Engineer: The surface this nanobody covers, on an OmpA family protein from Flavobacterium soyae, combines the N-terminal helix with the C-terminal strand.
The target is: MTDIIKYLKNVKNTSVLVAGHSDNVGNRDLNIALAQKRADFSKNYLIKNGIEASRIVTESKGPDEPIGDNMTSEGKASNRRTVITIK
The starting nanobody is: QVQLVETGGGLVQAGGSLRLSCAASGNISSIYYLGWYRQAPGKQRELVAAIIDYGPYVYADSVQGRFTISRDNAKNAVYLQMNSLTPEDTAVYFCNAVRESGRSRGGYYDYWGQGTQVTVSS

The predicted pose of the binder on its target:
């Protein structure tokens, strides 16, 4: 099975890191908080689908790890993201 | 039906880079999960990277920071950019797509490519 929820249930001993990211628009402290909320949303989704909360760690990277050009609207949209790492 | 064809594999020296491509054909409108898996000889197939249509990018820890999955909707293609390759990355890489089957049951269709060999020499 290739669904990420089913994959995580099959590899039971893994930890899951959920990192939230933002663009660089506005106040930094607000962006850190928004990125944390983004990560928390994904964590809650995993829990609702049966992944144990003890396997899941969230963090906020705020605007500090851009993958797109923050000078363009397309780059900013790319930076507003969630990245899940299966340990 | 959806058909997936991987290209871009080959032999590369450690520290090098490769870009894998997965061309999708057929009716791809409702694909919500696109992923790359790999299987080395004698090992189980493992998830490498995935894009979930709802937003998350997913990576195995062993490739985080070195590999990047992306999608080009205009070309109906999925890519895996692989940088800083090591011999441990040697495997057959498979493209995977999951499509919703419809409303009434929430079923899913799984599509797999034939795989492309990546070999990283020390």
């Amino acid at each position: 099975m290739t669904d990420i929820i089913k994959y995580l249930k099959n590899v039971k001993n893994t930890s899951v890191l959920v990192a939230g990211h933002s663009d660089n628009v506005g106040n930094r402290d607000l962006n850190i908080a928004l990125a944390q909320k983004r990560a928390d949303f994904s964590k809650n989704y995993l829990i609702k689908n049966g992944i144990e909360a003890s396997r899941i760690v969230t963090e906020s990277k705020g605007p500090d790890e851009p993958i797109g050009d923050n000078m363009t609207s397309e780059g900013k949209a790319s930076n507003r993201r969630t990245v899940i790492t299966i340990k | 039906q959806v058909q997936l064809v991987e290209t871009g594999g080959g032999l590369v020296q450690a520290g090098g880079s490769l870009r894998l491509s997965c061309a999708a054909s057929g009716n791809i409108s409702s694909i919500y999960y696109l992923g790359w898996y790999r299987q080395a000889p004698g090992k189980q197939r493992e998830l490498v990277a995935a894009i979930i249509d709802y937003g998350p990018y997913v990576y195995a820890d062993s490739v985080q920071g070195r590999f990047t999955i992306s999608r080009d909707n205009a070309k109906n293609a999925v890519y895996l950019q692989m940088n800083s390759l090591t011999p441990e990355d040697t495997a057959v890489y498979f493209c995977n797509a999951v499509r919703e089957s419809g409303r009434s049951r929430g079923g899913y269709y799984d599509y797999w490519g034939q795989g492309t060999q990546v070999t990283v020499s020390s």

Analyst: Every structure and outcome here comes from computational prediction, not measurement. Numbering is sequential along each chain. The nanobody's CDR2 pairs backbone to backbone with the target strand, while CDR1 and the framework meet the helix. Each candidate is compared with the parent, the best design so far.

Engineer: Start with P56S and Y57S in CDR2. Pro56 rests on target Ile84, and Tyr57 makes backbone hydrogen bonds with target Thr82 and Ile84. Tighter or looser?

Analyst: Far looser, by prediction, with no reliable placement on the target. Two small polar residues may remove packing and loosen the paired strand.

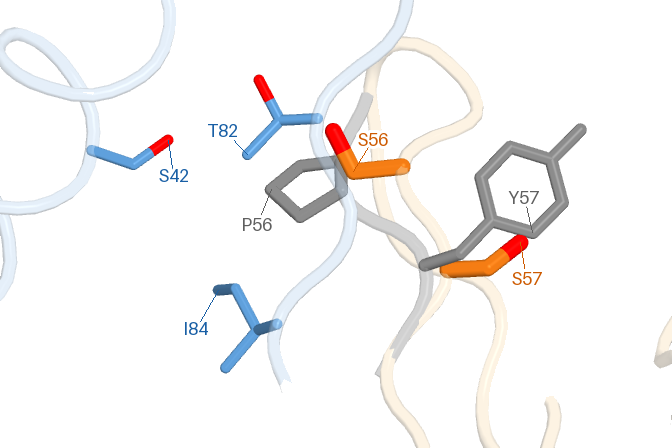
P56S and Y57S overlaid on the parent's pose near Thr82 and Ile84, with old side chains gray, new ones orange and target residues blue. Throughout, dashed lines are the polar contacts of just the one model drawn; the text counts only contacts that most of the models share.

Engineer: Are G55Y and V58Y harmful or helpful? Gly55 has no consistent contact, and Val58 sits against target Ile4, Ile84 and Ile86.

Analyst: Very harmful in the model, which finds no convincing complex. A tyrosine may be too large for the space among those isoleucines, though either mutation could be responsible.

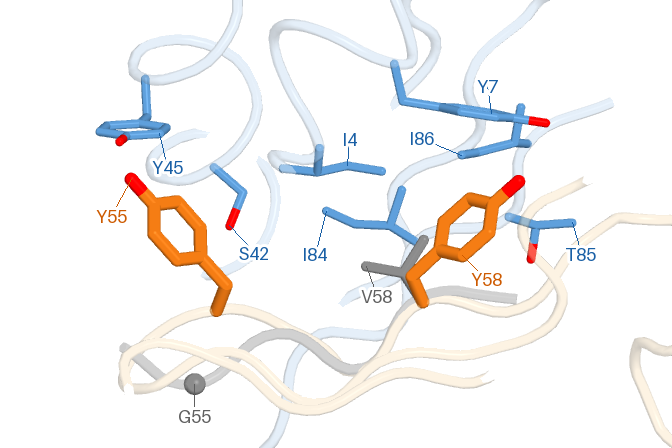
G55Y and V58Y overlaid on the parent's pose, with target Ile4, Ile84 and Ile86.

Engineer: How would you describe the impact of Y33E with G55D? Tyr33, in CDR1, only grazes target Ile4, and Gly55 has no regular partner.

Analyst: Strongly positive, the prediction says, so this becomes the parent. Glu33 hydrogen-bonds to target Thr2 and the backbone of Asp3 and Ile4. A helix's first turn has free amide groups that suit a carboxylate, which may outweigh repulsion from Asp3. Asp55 forms a salt bridge with target Arg38 and hydrogen-bonds to Thr82. Both plausibly contribute.

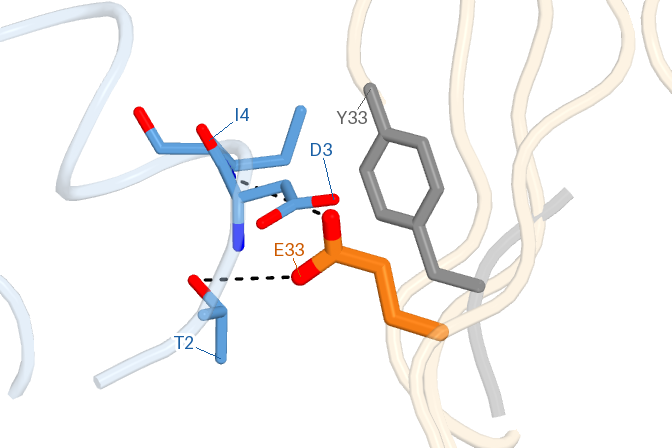
Y33E beside target Thr2, Asp3 and Ile4.

Engineer: In CDR3, Val98 leans on target Asp3, and Tyr108 hydrogen-bonds to target Met1 and Lys6. Is V98P with Y108H better, worse or a tie?

Analyst: Worse, as computed. Pro98 still touches Asp3, but His108 loses the tyrosine's contacts, perhaps because it is shorter.

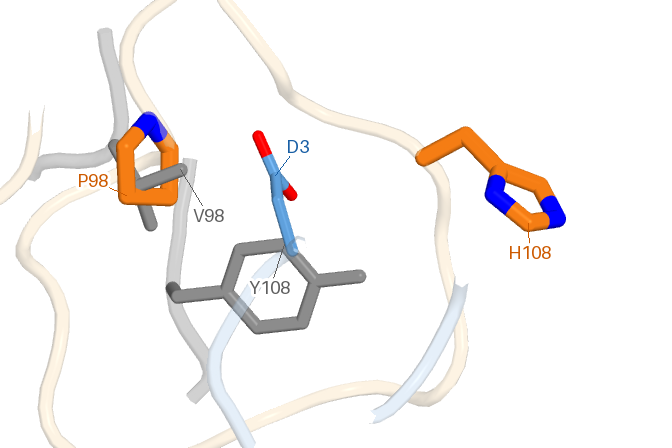
V98P and Y108H near target Asp3, with the parent overlaid on the new pose.

Engineer: Do D55T and Y57P strengthen the hold? Asp55 has its salt bridge to target Arg38, and Tyr57 pairs with the target strand.

Analyst: No, predicted binding gets much weaker, and the pose is uncertain. Threonine drops the charge and proline lacks the amide hydrogen used in strand pairing, so either could matter.

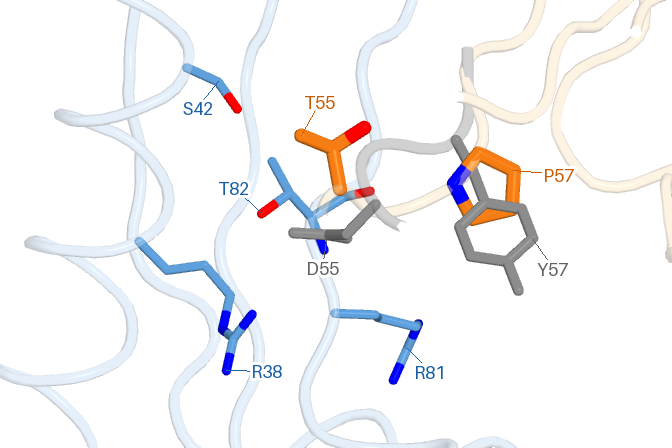
D55T and Y57P overlaid on the parent's pose, with target Arg38, Arg81 and Thr82.

Engineer: Val58 touches target Ile84 and Ile86, and CDR3's Asp110 lies against the like-charged target Asp3. Tighter or looser after V58F and D110N?

Analyst: Much looser, the model suggests, and it cannot settle on an arrangement. As with tyrosine, I suspect a ring at 58 crowds the isoleucines.

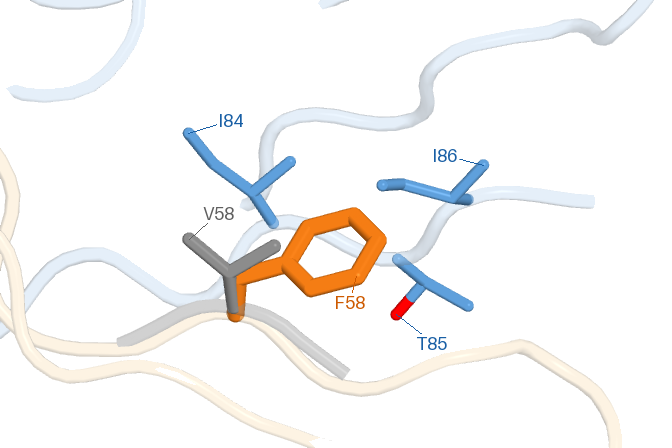
V58F overlaid on the parent's pose beside target Ile84, Thr85 and Ile86.

Engineer: Now D110N comes with Y59F. Tyr59 contacts target Val83 and pairs with the backbone of Ile84 and Ile86. Harmful or helpful?

Analyst: Neither; roughly neutral in the prediction, so the parent stays. Phe59 keeps those contacts, suggesting the hydroxyl is dispensable, and Asn110 hydrogen-bonds to target Asp3. With D110N tolerated here, V58F looks like the previous candidate's problem.

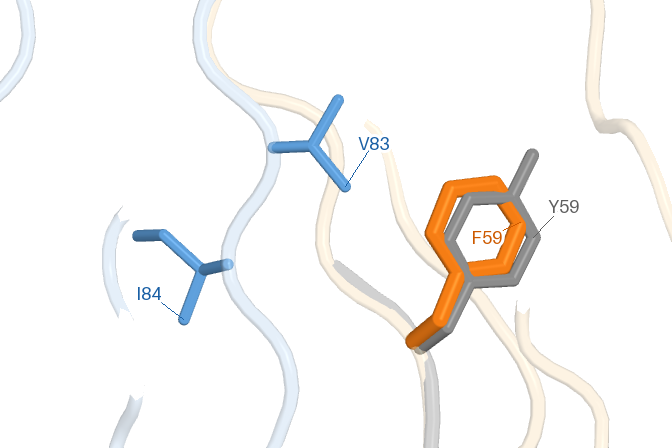
Y59F beside target Val83 and Ile84.

Engineer: What is the impact of I52V and Y57F? Ile52, in CDR2, lies on target Ile4, and Tyr57 contributes backbone pairing.

Analyst: Positive, most likely, and this is the new parent. In the model, Val52 touches target Met1 instead, while Phe57 keeps the pairing and rests on target Arg81. A less polar ring may suit that arginine's aliphatic stem, though the two effects aren't separated.

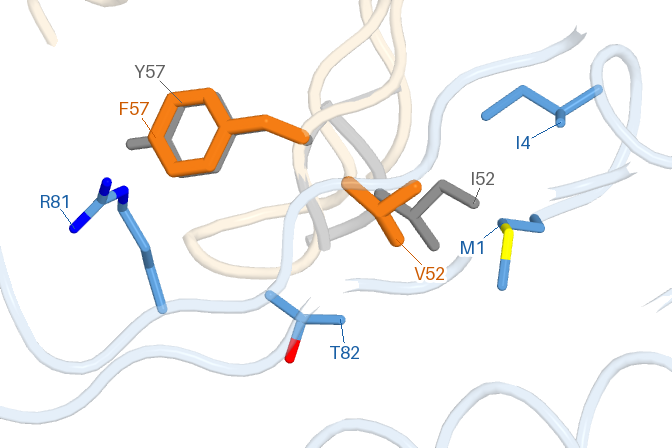
I52V and Y57F with target Met1, Ile4, Arg81 and Thr82.

Engineer: Better, worse or tie for F57Y with V98H? Phe57 lies against target Arg81, and Val98 against target Thr2 and Asp3.

Analyst: Predicted to be far worse. Tyr57 keeps the pairing but loses Arg81. His98 adds a hydrogen bond to Asp3, while the nanobody's Tyr32 loses target Thr2. Earlier parents tolerate Tyr57, so histidine may disturb the fit at the helix, but the contacts hardly explain so large a drop.

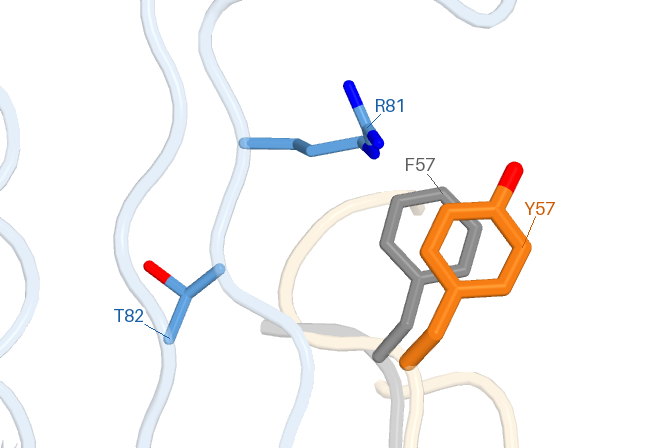
F57Y beside target Arg81 and Thr82.

Engineer: Do V58S and D110E strengthen binding? Val58 meets the three target isoleucines, and Asp110 now has a salt bridge to target Lys6.

Analyst: No, expected binding is far weaker, with no dependable pose. Serine probably leaves the hydrophobic patch poorly covered. The glutamate's share is unclear.

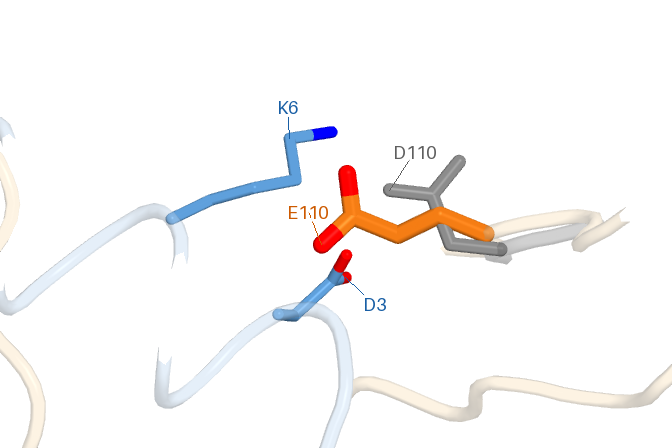
D110E overlaid on the parent's pose near target Asp3 and Lys6.

Engineer: Take V98R and D110N, where both old residues touch target Asp3 and Asp110 also bridges to Lys6. Tighter or looser?

Analyst: Predicted to be far looser. Arg98 gains a salt bridge to Asp3 but approaches the positive Lys6, and Asn110 loses the bridge to that lysine. The nanobody's Glu33 also lets go of target Ile4. One new ion pair apparently cannot repay those losses.

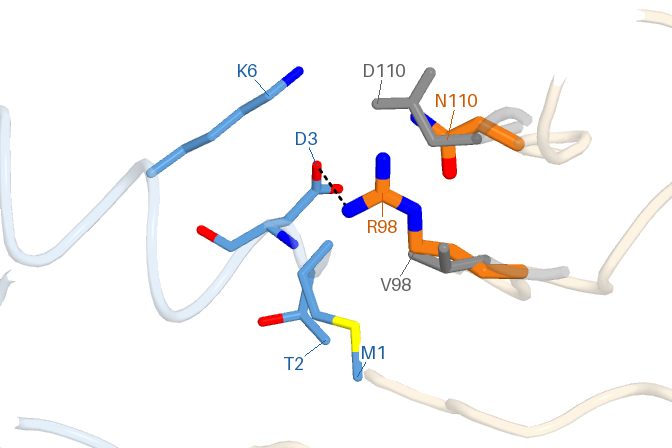
V98R and D110N with target Thr2, Asp3 and Lys6.

Engineer: Are Y32S and V98S harmful or helpful? Tyr32, in CDR1, hydrogen-bonds to target Thr2, and Val98 covers Thr2 and Asp3.

Analyst: Very harmful, as modelled. Ser32 makes no lasting contact, and Ser98 only brushes Asp3. Both are probably too small to cover the start of the helix.

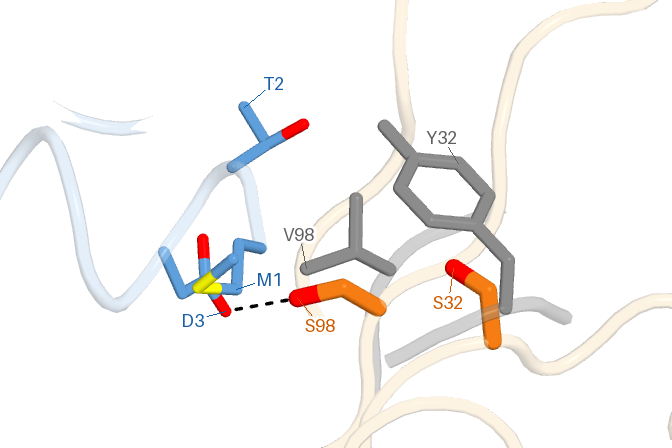
Y32S and V98S near target Met1, Thr2 and Asp3.

Engineer: And the impact of D55Y with Y108D? Asp55 engages target Arg38, Arg81 and Thr82, and Tyr108 rests on target Thr2.

Analyst: Strongly negative, by prediction. Tyr55 trades all those contacts for packing on target Tyr45, and Asp108 finds no regular partner. Losing contacts at both strand and helix probably explains it.

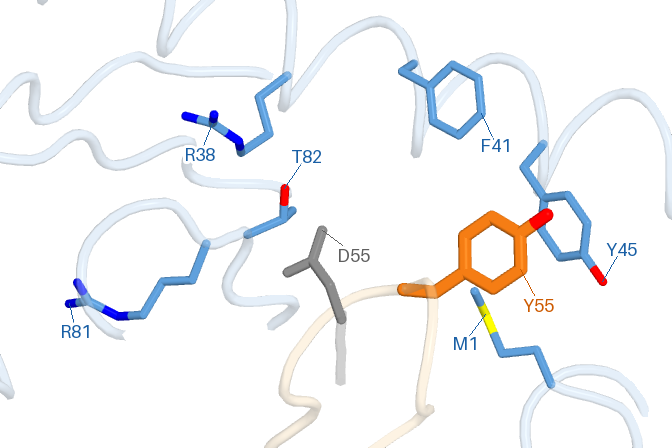
D55Y with target Arg38, Tyr45, Arg81 and Thr82.

Engineer: Better, worse or tie for D53N and P56V in CDR2? Asp53 has no stable contact, and Pro56 touches target Met1, Thr82 and Ile84.

Analyst: Better, as computed, so both carry forward. Asn53 still has no partner. Val56 stays on Thr82 and Ile84, and the nanobody's Asp55 gains a backbone-to-backbone hydrogen bond with Thr82, although Tyr32 loses target Thr2. Valine favors strands and may extend the pairing, but D53N could also contribute.

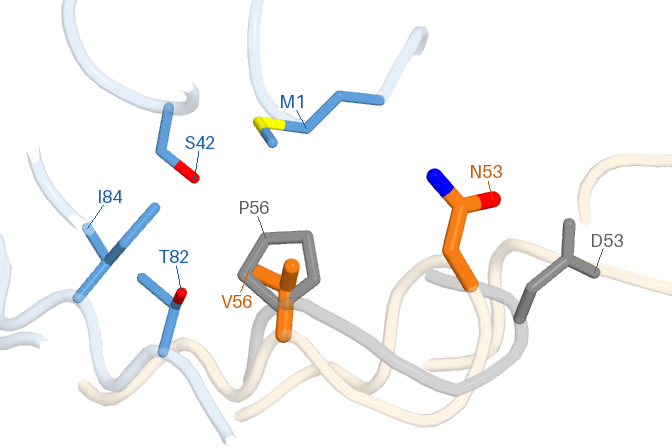
D53N and P56V with target Met1, Thr82 and Ile84.

Engineer: Do V56M and D110L strengthen the hold? Val56 sits on target Thr82 and Ile84, and Asp110 remains near the negative target Asp3.

Analyst: No, predicted binding gets weaker. Met56 keeps Ile84 but loses Thr82, and Leu110 lies against Asp3 without the charge clash. Flexible methionine may fit the strand less well than branched valine, or leucine may dislike its charged neighbor.

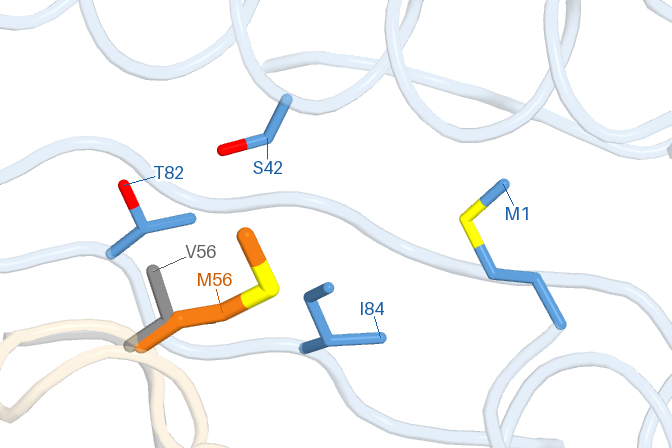
V56M beside target Thr82 and Ile84.

Engineer: Tighter or looser after F57S and V58E? Phe57 pairs with the strand and rests on target Arg81, and Val58 touches target Ile84 and Ile86.

Analyst: Far looser in the prediction, with no trustworthy pose. Serine removes the ring and glutamate puts a charge against hydrophobic residues, both plausible costs.

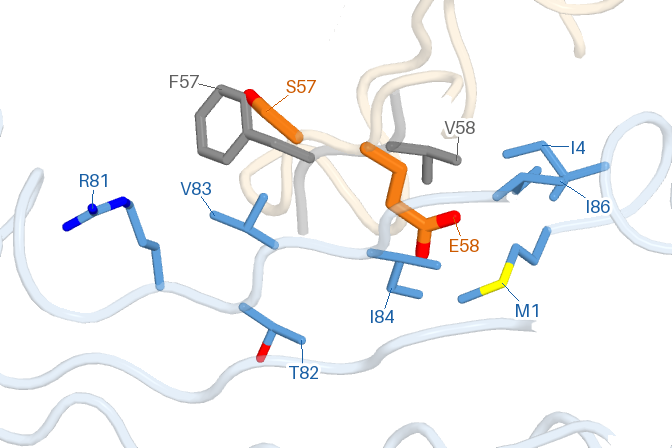
F57S and V58E overlaid on the parent's pose, with target Arg81, Ile84 and Ile86.

Engineer: Which design comes out best overall?

Analyst: The one carrying Y33E, I52V, D53N, G55D, P56V and Y57F. It has a confidently modelled interface and is predicted to bind far better than the start.
Its sequence is: QVQLVETGGGLVQAGGSLRLSCAASGNISSIYELGWYRQAPGKQRELVAAIVNYDVFVYADSVQGRFTISRDNAKNAVYLQMNSLTPEDTAVYFCNAVRESGRSRGGYYDYWGQGTQVTVSS

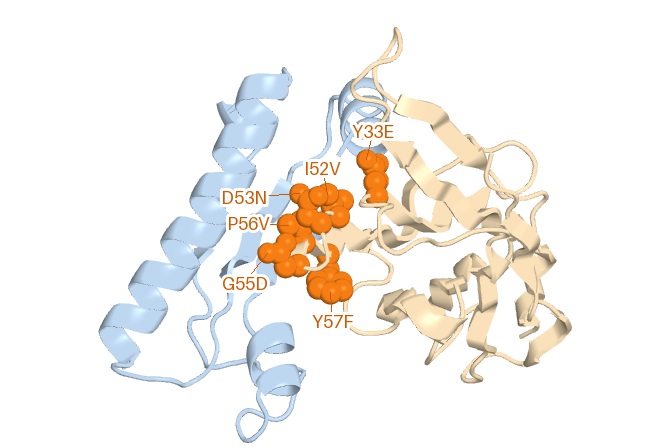
The whole final complex, with the target pale blue, the nanobody pale orange and side chains that differ from the start as orange spheres.

Engineer: So what does this target want from a binder?

Analyst: The predictions favor a strand paired with target Thr82, Ile84 and Ile86, through nanobody positions 55, 57, 59 and 61. They favor valine at 56, phenylalanine at 57 against target Arg81, an aromatic at 59, and a compact hydrophobic valine at 58 against the isoleucines. Aspartate suits 55, although the final model shows its backbone bond rather than the earlier salt bridge.

At the target helix, they favor Glu33 capping the first turn, Val52 on Met1, Leu47 on Ile4 and Tyr7, Val98 on Asp3, and Tyr108 reaching Thr2 and Lys6.

They disfavor rings or polar groups at 58, serine or proline at 57, and the replacements tried at 55, 98 and 108 in later parents. Removing the like charge at 110 brings no evident gain. Since mutations come in pairs, each single-position preference remains an inference.